A binder for this site on a VOC domain-containing protein faces a mixed chemical problem. The site's strands and loops present oily isoleucine, valine and proline side chains alongside histidines, hydroxyl groups, an acidic glutamate and exposed backbone. Covering the oily parts sheds water, but any polar group covered along with them needs a new hydrogen-bonding partner.

The target sequence is: MNWTLEVVIVPVSDIDRAKDFYANRLGFVVDHDTVISDEVRIVQLTPPGSGCSIVIGKGAVPHMPPGSLKGLQLVVPDIERARAELIERGVEVGDVQVLGENPRPMPHPLDNVGFVFFDDPDGNSWSVQQISSRGE

The starting design, a 67-residue minibinder with three helices, is: MSLKEELKKAIERAIEEAKRRGLEIAAKVFQLFRMRFEAEKDQMTDADVREMRRLLDQAVRYFLENQ

The predicted pose of the binder on its target:
Amino acid sequence: MNWTLEVVIVPVSDIDRAKDFYANRLGFVVDHDTVISDEVRIVQLTPPGSGCSIVIGKGAVPHMPPGSLKGLQLVVPDIERARAELIERGVEVGDVQVLGENPRPMPHPLDNVGFVFFDDPDGNSWSVQQISSRGE
Amino acid sequence: MSLKEELKKAIERAIEEAKRRGLEIAAKVFQLFRMRFEAEKDQMTDADVREMRRLLDQAVRYFLENQ
Repeated sequence: MNWTLEVVIVPVSDIDRAKDFYANRLGFVVDHDTVISDEVRIVQLTPPGSGCSIVIGKGAVPHMPPGSLKGLQLVVPDIERARAELIERGVEVGDVQVLGENPRPMPHPLDNVGFVFFDDPDGNSWSVQQISSRGE
Repeated sequence: MSLKEELKKAIERAIEEAKRRGLEIAAKVFQLFRMRFEAEKDQMTDADVREMRRLLDQAVRYFLENQ
């Protein structure tokens, strides 16, 4: 079986605020933003280079507490560059954290272990991990 | 308003608007409603589950046929 993960629903309290964060601060591509009624809106956004999208909205999405999604992870080839880009776009992100140890010195010492973390405006949590081979 | 009543009203309103506007993504929207129903159906009676399943399956069929 050959699988693809296609969509993750991200629970938010303010669709416009979340759309601005994901589209303009993270650079996710807005695939569509459809208002059907006062009660139903669906916005799909895709990280550049990903086959997986997120969906934010109301009405057609399961009721989940805003900000309750934890453990989302992105991978980038260069965590220092990614962090600098996030800061430039106004995302509150801390220093690069080193989580664990590589078993030997590496050409890219942050590979596997270099992370940054950020939340969206509702508190949904994201991590970013460096895997330099993804940039080749 | 109960969870079933809230969901049913939102679905019925969305069906009317999607038909009126000829929305290209309507099939996807009603598949999302169908997934929400699966996540929340344990809060419904058996009769309500049957009613909601029929409504949503018919909506998805309609919009796939008219896409």

All structures and binding outcomes here are computed, and none is measured.

In the starting model, binder R13 forms a salt bridge with target E39, binder E17 and L23 rest against target I36, and binder R21 hydrogen-bonds to the backbone of target V35 and I36. Along the binder's second helix, I25 meets target H32 and T34, V29 meets target I36, L32 meets target I42 and A60, and F33 meets target V40, G59 and A60. Binder R36 and E40 hydrogen-bond to the backbone of the target loop running from G59 to H63. Each candidate mutates the parent sequence, meaning the best binder so far.

Would you keep or drop a candidate with E to P at position 24 and M to L at position 52? Either way, predicted binding hardly shifts, so the parent sequence stays. Position 24 in the second helix and position 52 in the third make no lasting contact with the target, before or after.

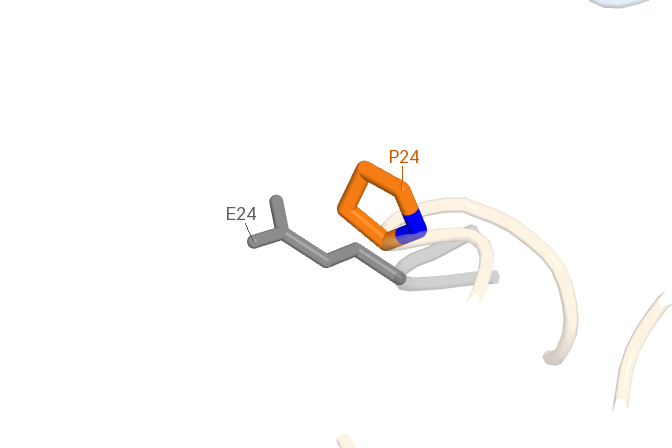
E to P at binder position 24, with the old side chain gray and the new one orange; target residues, blue in the close-ups, are too distant to appear here. In every panel, a dashed line is a polar contact in that particular model; a bond that most other predictions lack is treated as absent in the text.

Should you expect I to F at position 25, F to W at position 33 and R to V at position 36 to boost binding? No, expect a steep decline. The candidate cannot be placed reliably on the target and is dropped. Valine cannot reproduce the side-chain reach or hydrogen bonding of binder R36, which bonds to the backbone of target G59 and lies along A60, V61 and P62. The larger rings may also crowd the interface, but these effects cannot be separated.

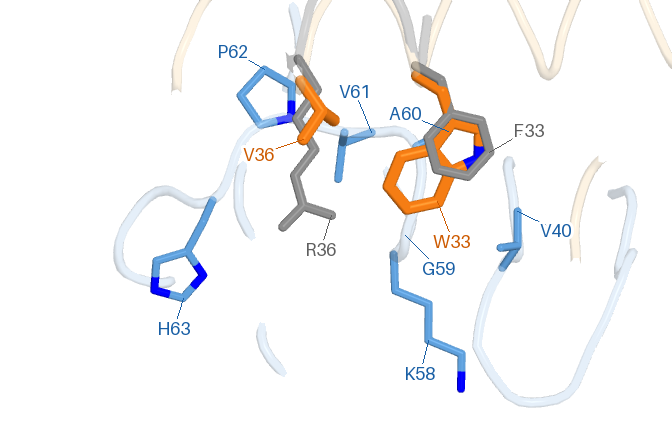
R to V at position 36 and F to W at position 33, laid onto the earlier design's pose beside target V40 and K58 through H63.

Could L to F at position 7, K to L at position 9, E to D at position 17 and L to I at position 32 weaken the interaction? Yes, it is predicted to weaken greatly, and the parent sequence stands. Binder E17 touches target I36 and binder L32 touches target I42 and A60, while the other positions have no steady partner. A shorter acid or a differently branched side chain might spoil that fit, though the model offers no trustworthy arrangement to check.

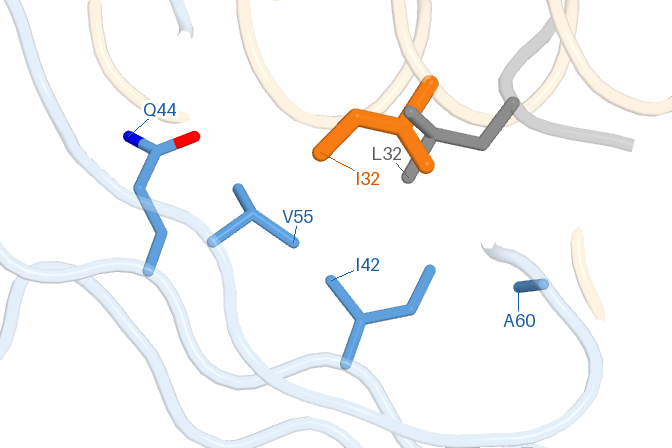
L to I at position 32, with target I42, Q44, V55 and A60.

Do A to V at position 27 and V to I at position 60 leave binding unchanged? Yes, the computed result is about the same, and neither is adopted here. Both add a little hydrophobic bulk, in the second and third helices, at positions that stay out of regular contact with the target.

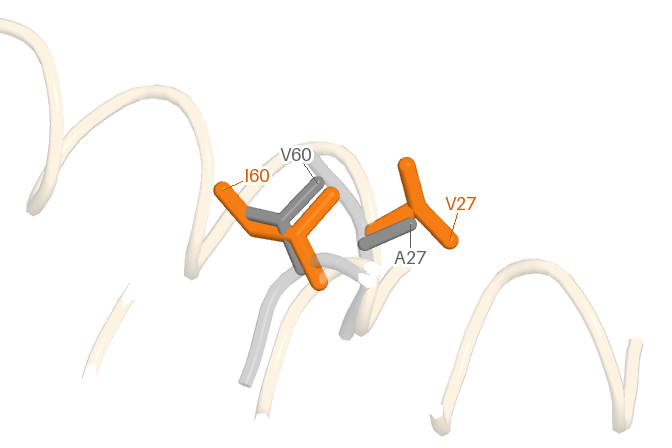
A to V at position 27 and V to I at position 60, with no target residue near enough to draw.

Would you keep or drop A to L at position 27, F to M at position 33 and L to F at position 64? Drop them; predicted binding suffers. Of the original residues, only F33 engages the target, at V40, G59 and A60. Flexible methionine may cover that patch less well than a flat ring, but the candidate's placement is uncertain and the other mutations could disturb the binder's own packing.

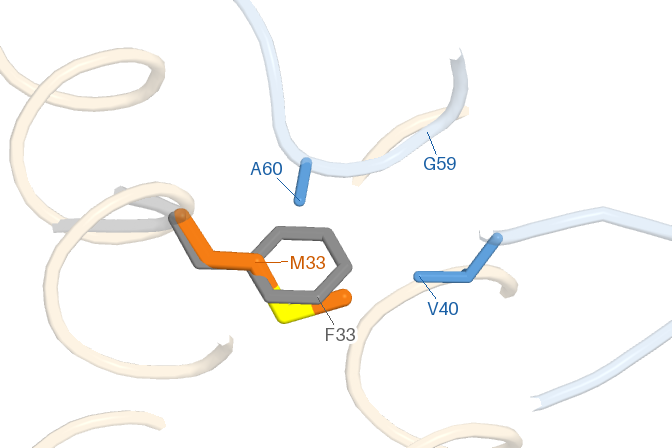
F to M at position 33, with target V40, G59 and A60.

Should you expect a boost from M to L at position 52 and R to E at position 61? Yes, a boost is predicted, and this candidate becomes the parent sequence. Neither third-helix position holds a contact with the target in either form, so contacts do not explain the gain. L52 made no apparent difference alongside P24, which hints at the charge reversal or the combination, but E61 is not tested alone.

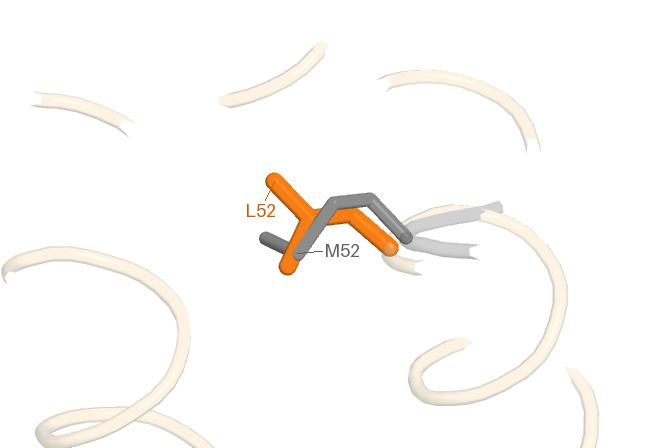
M to L at position 52, with no target residue within drawing range.

Could E to Q at position 17 and L to F at position 23 weaken the interaction? Unlikely; it is modelled as similar, and the parent sequence is retained. Binder position 17, in the first helix, and position 23, in the following loop, lean on target I36 before and after, while binder E40 gains contact with target P62. An isoleucine offers no charge to pair with, which may be why a neutral amide can stand in for the acid.

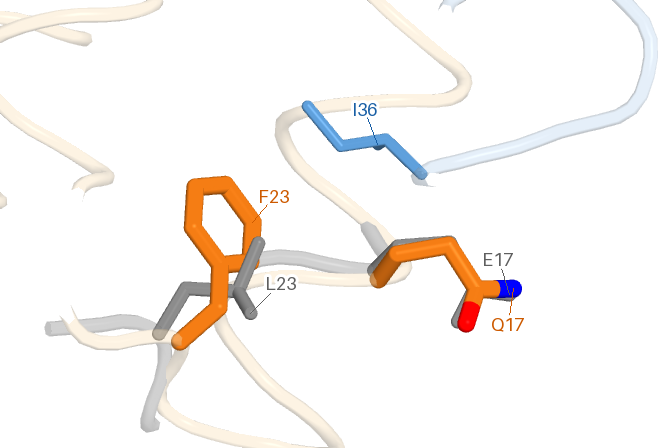
L to F at position 23 and E to Q at position 17, with target I36.

Do L to V at position 3, A to L at position 14, R to E at position 21 and K to D at position 28 leave binding unchanged? No, predicted binding falls sharply, and the candidate is discarded. Binder L3, A14 and K28 only graze target H63, I36 and H32, respectively, whereas R21 hydrogen-bonds to the backbone of target V35. A glutamate side chain cannot donate that bond, and extra negative charge may suit this acidic target poorly. Without a dependable model of the complex, both ideas remain inferences.

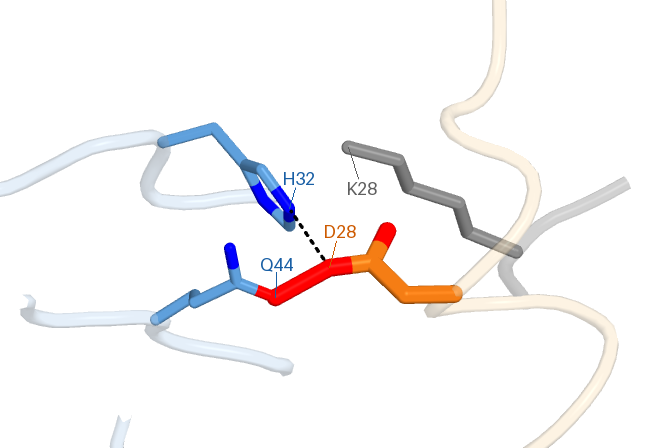
K to D at position 28, with target H32 and Q44.

Would you keep or drop S to T at position 2, A to K at position 10 and R to M at position 34? Keep them; predicted binding improves greatly, giving a new parent sequence. Binder A10 brushes target V40, but none of the new side chains holds on to the target. Instead, the binder shifts. Its V29 gains target I42, and its third-helix R54 forms a salt bridge with target E39, although binder E51 also comes near that like charge. Binder R21, L23 and I25 let go of target V35, I36 and T34, respectively. The mutations may favor this new seating indirectly, and none can take sole credit.

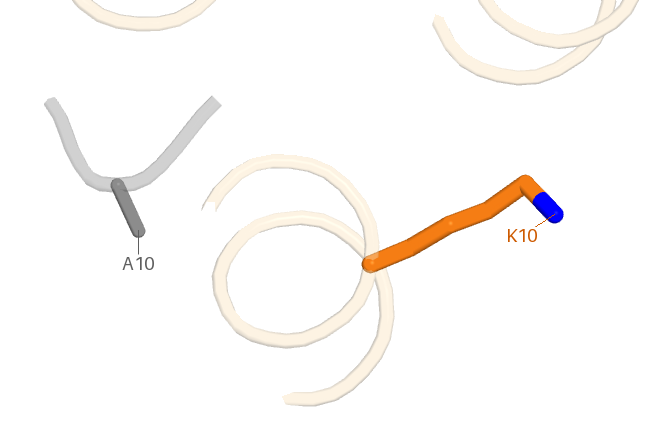
A to K at position 10, with the old binder laid onto the new pose and no target residue close enough to show.

Should you expect I to Y at position 25, F to W at position 33, A to L at position 39 and Q to K at position 58 to boost binding? No, expect a decline; the parent sequence stays. Binder Y25 adds a hydrogen bond to target T34, W33 keeps target V40 and A60, and L39 and M35 settle against target P62. However, the hydrogen bonds from binder Q58 to target S37 and E39 give way to glancing contact. Binder V29 also loses target I42, and binder F63 loses target T34 and I36. These losses plausibly outweigh the additions.

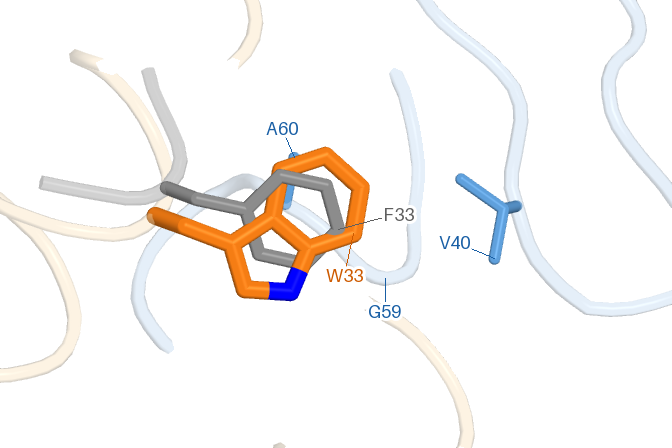
F to W at position 33, with target V40, G59 and A60.

Could E to P at position 24, A to V at position 27, R to L at position 50 and V to I at position 60 weaken the interaction? Unlikely; it is predicted to strengthen, and all four enter the parent sequence. None has a persistent target contact before or after, so the interface offers no direct explanation. P24, V27 and I60 appeared in neutral candidates earlier, but on a different parent sequence, so the gain cannot be assigned to L50 alone.

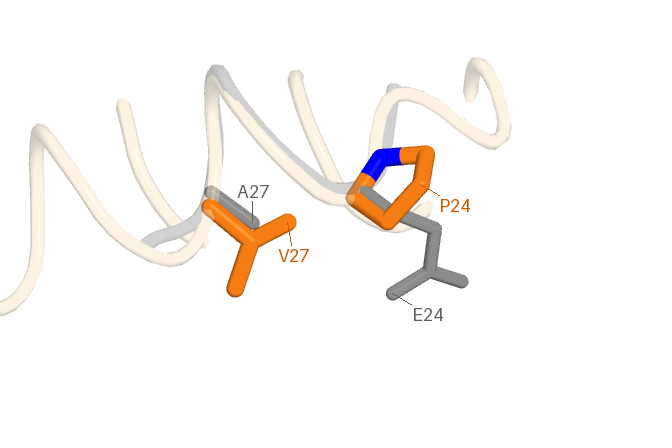
E to P at position 24 and A to V at position 27, with the target too distant to draw.

Do F to Y at position 33, A to G at position 39 and Y to L at position 62 leave binding unchanged? No, computed binding drops a long way, and they are not carried forward. Binder Y33 keeps target A60 but loses V40, and G39 gives up a light touch on target P62. Binder L62 keeps target I36 but loses T34, as does its neighbor F63. New contacts from binder V29 to target I36 and from L32 to target A60 apparently do not compensate. A hydroxyl may be unwelcome on the nonpolar patch, and glycine may loosen the second helix.

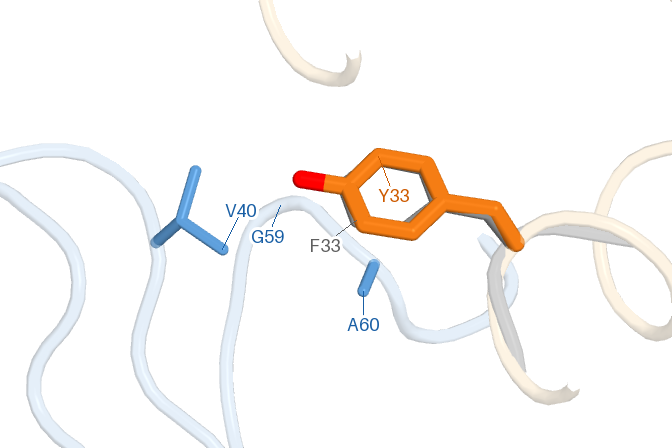
F to Y at position 33, with target V40, G59 and A60.

Would you keep or drop L to F at position 32, F to M at position 33, L to E at position 50 and R to K at position 54? Drop them; modelled binding suffers. Binder F32 reaches beyond target I42 to V7, V55 and A60, M33 retains target V40 and A60, and E50 remains off the interface. Binder I25 and V29 even regain target T34 and I36. Yet K54, though still positive, loses the salt bridge to target E39. Arginine's longer reach and broader charged group may matter there, though this candidate does not isolate it.

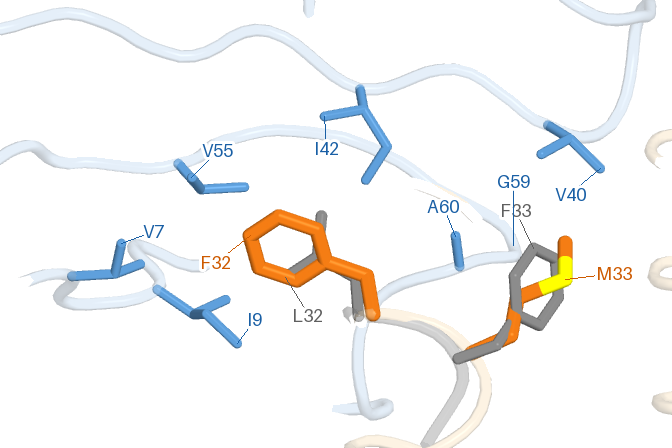
L to F at position 32 and F to M at position 33, with target V7, I9, V40, I42, V55, G59 and A60.

Should you expect a boost from I to N at position 25 and E to L at position 40? No, expect a large decline, which leaves the parent sequence in place. Binder I25 lies against target H32, while E40 rests on target P62 and hydrogen-bonds to the backbone of H63. No convincing bound arrangement emerges, perhaps because asparagine offers less nonpolar surface and leucine's side chain cannot hydrogen-bond.

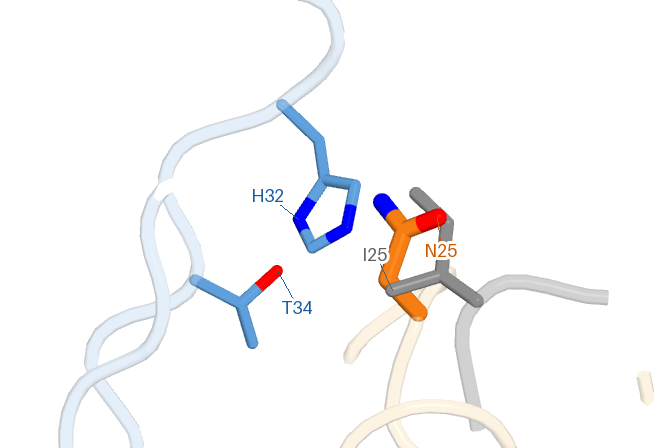
I to N at position 25, with target H32 and T34.

Could R to H at position 36 and F to L at position 63 weaken the interaction? Yes, the prediction is weaker, and the candidate is set aside. Binder H36 still lies along the target loop and adds backbone hydrogen bonds to A60 and V61, but lacks arginine's bond to target H63. Binder E40 picks up a bond to that histidine, and L32 gains target A60 and V61. Meanwhile, binder L63 only skims target T34 and I36, and Y62 loses target T34. Since the loop remains well engaged, thinner packing on the strand is a plausible cause.

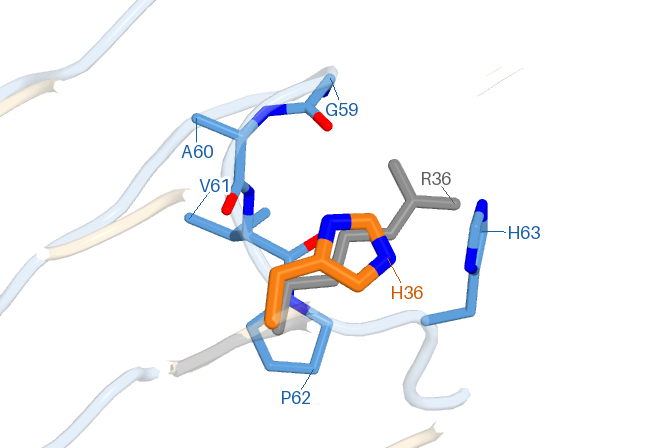
R to H at position 36, with target G59, A60, V61, P62 and H63.

Do V to W at position 29 and E to H at position 40 leave binding unchanged? No, predicted binding goes far down, and the parent sequence holds. Binder V29 fits against target I42, where tryptophan may be too bulky, and histidine may fail to replace the bond from E40 to the backbone of target H63. The candidate's position on the target is too uncertain to confirm either idea.

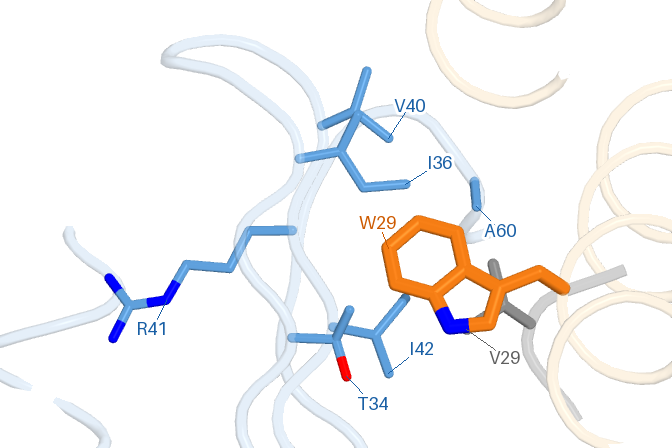
V to W at position 29, with target T34, I36, V40, R41, I42 and A60.

The best design overall carries T2, K10, P24, V27, M34, L50, L52, I60 and E61. It has a confidently modelled interface and is predicted to bind far better than the starting design.

Its sequence is: MTLKEELKKKIERAIEEAKRRGLPIAVKVFQLFMMRFEAEKDQMTDADVLELRRLLDQAIEYFLENQ

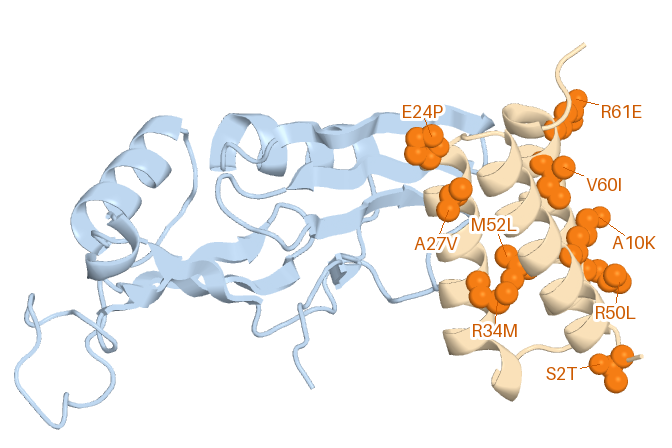
The whole final complex, with the target pale blue, the binder pale orange and side chains that differ from the start as orange spheres.

The predictions favor a binder that meets this target with its second and third helices. On the second, they favor aliphatic side chains at I25, against target H32, and at V29 and L32, against target I42, with a plain aromatic ring at F33 over target V40 and A60. Long polar side chains at binder R36 and E40 both cover the target's G59 to H63 loop and hydrogen-bond to its backbone.

On the third helix, they favor aromatic Y62 and F63 over target T34 and I36, small A59 against target I36, and nonpolar L55 against target E39, V40 and G59. Binder R54 supplies a positive partner for target E39, and the amide of Q58 hydrogen-bonds to target S37 and E39. Positions 55 and 59 are never varied, and all mutations come in groups, so these individual preferences are inferred.

The predictions disfavor candidates that put larger rings on the second helix's contact face, replace F33, shrink the third helix's aromatics or exchange the polar anchors, even when new contacts appear. They favor keeping those contact residues and varying the positions that touch the target faintly or not at all.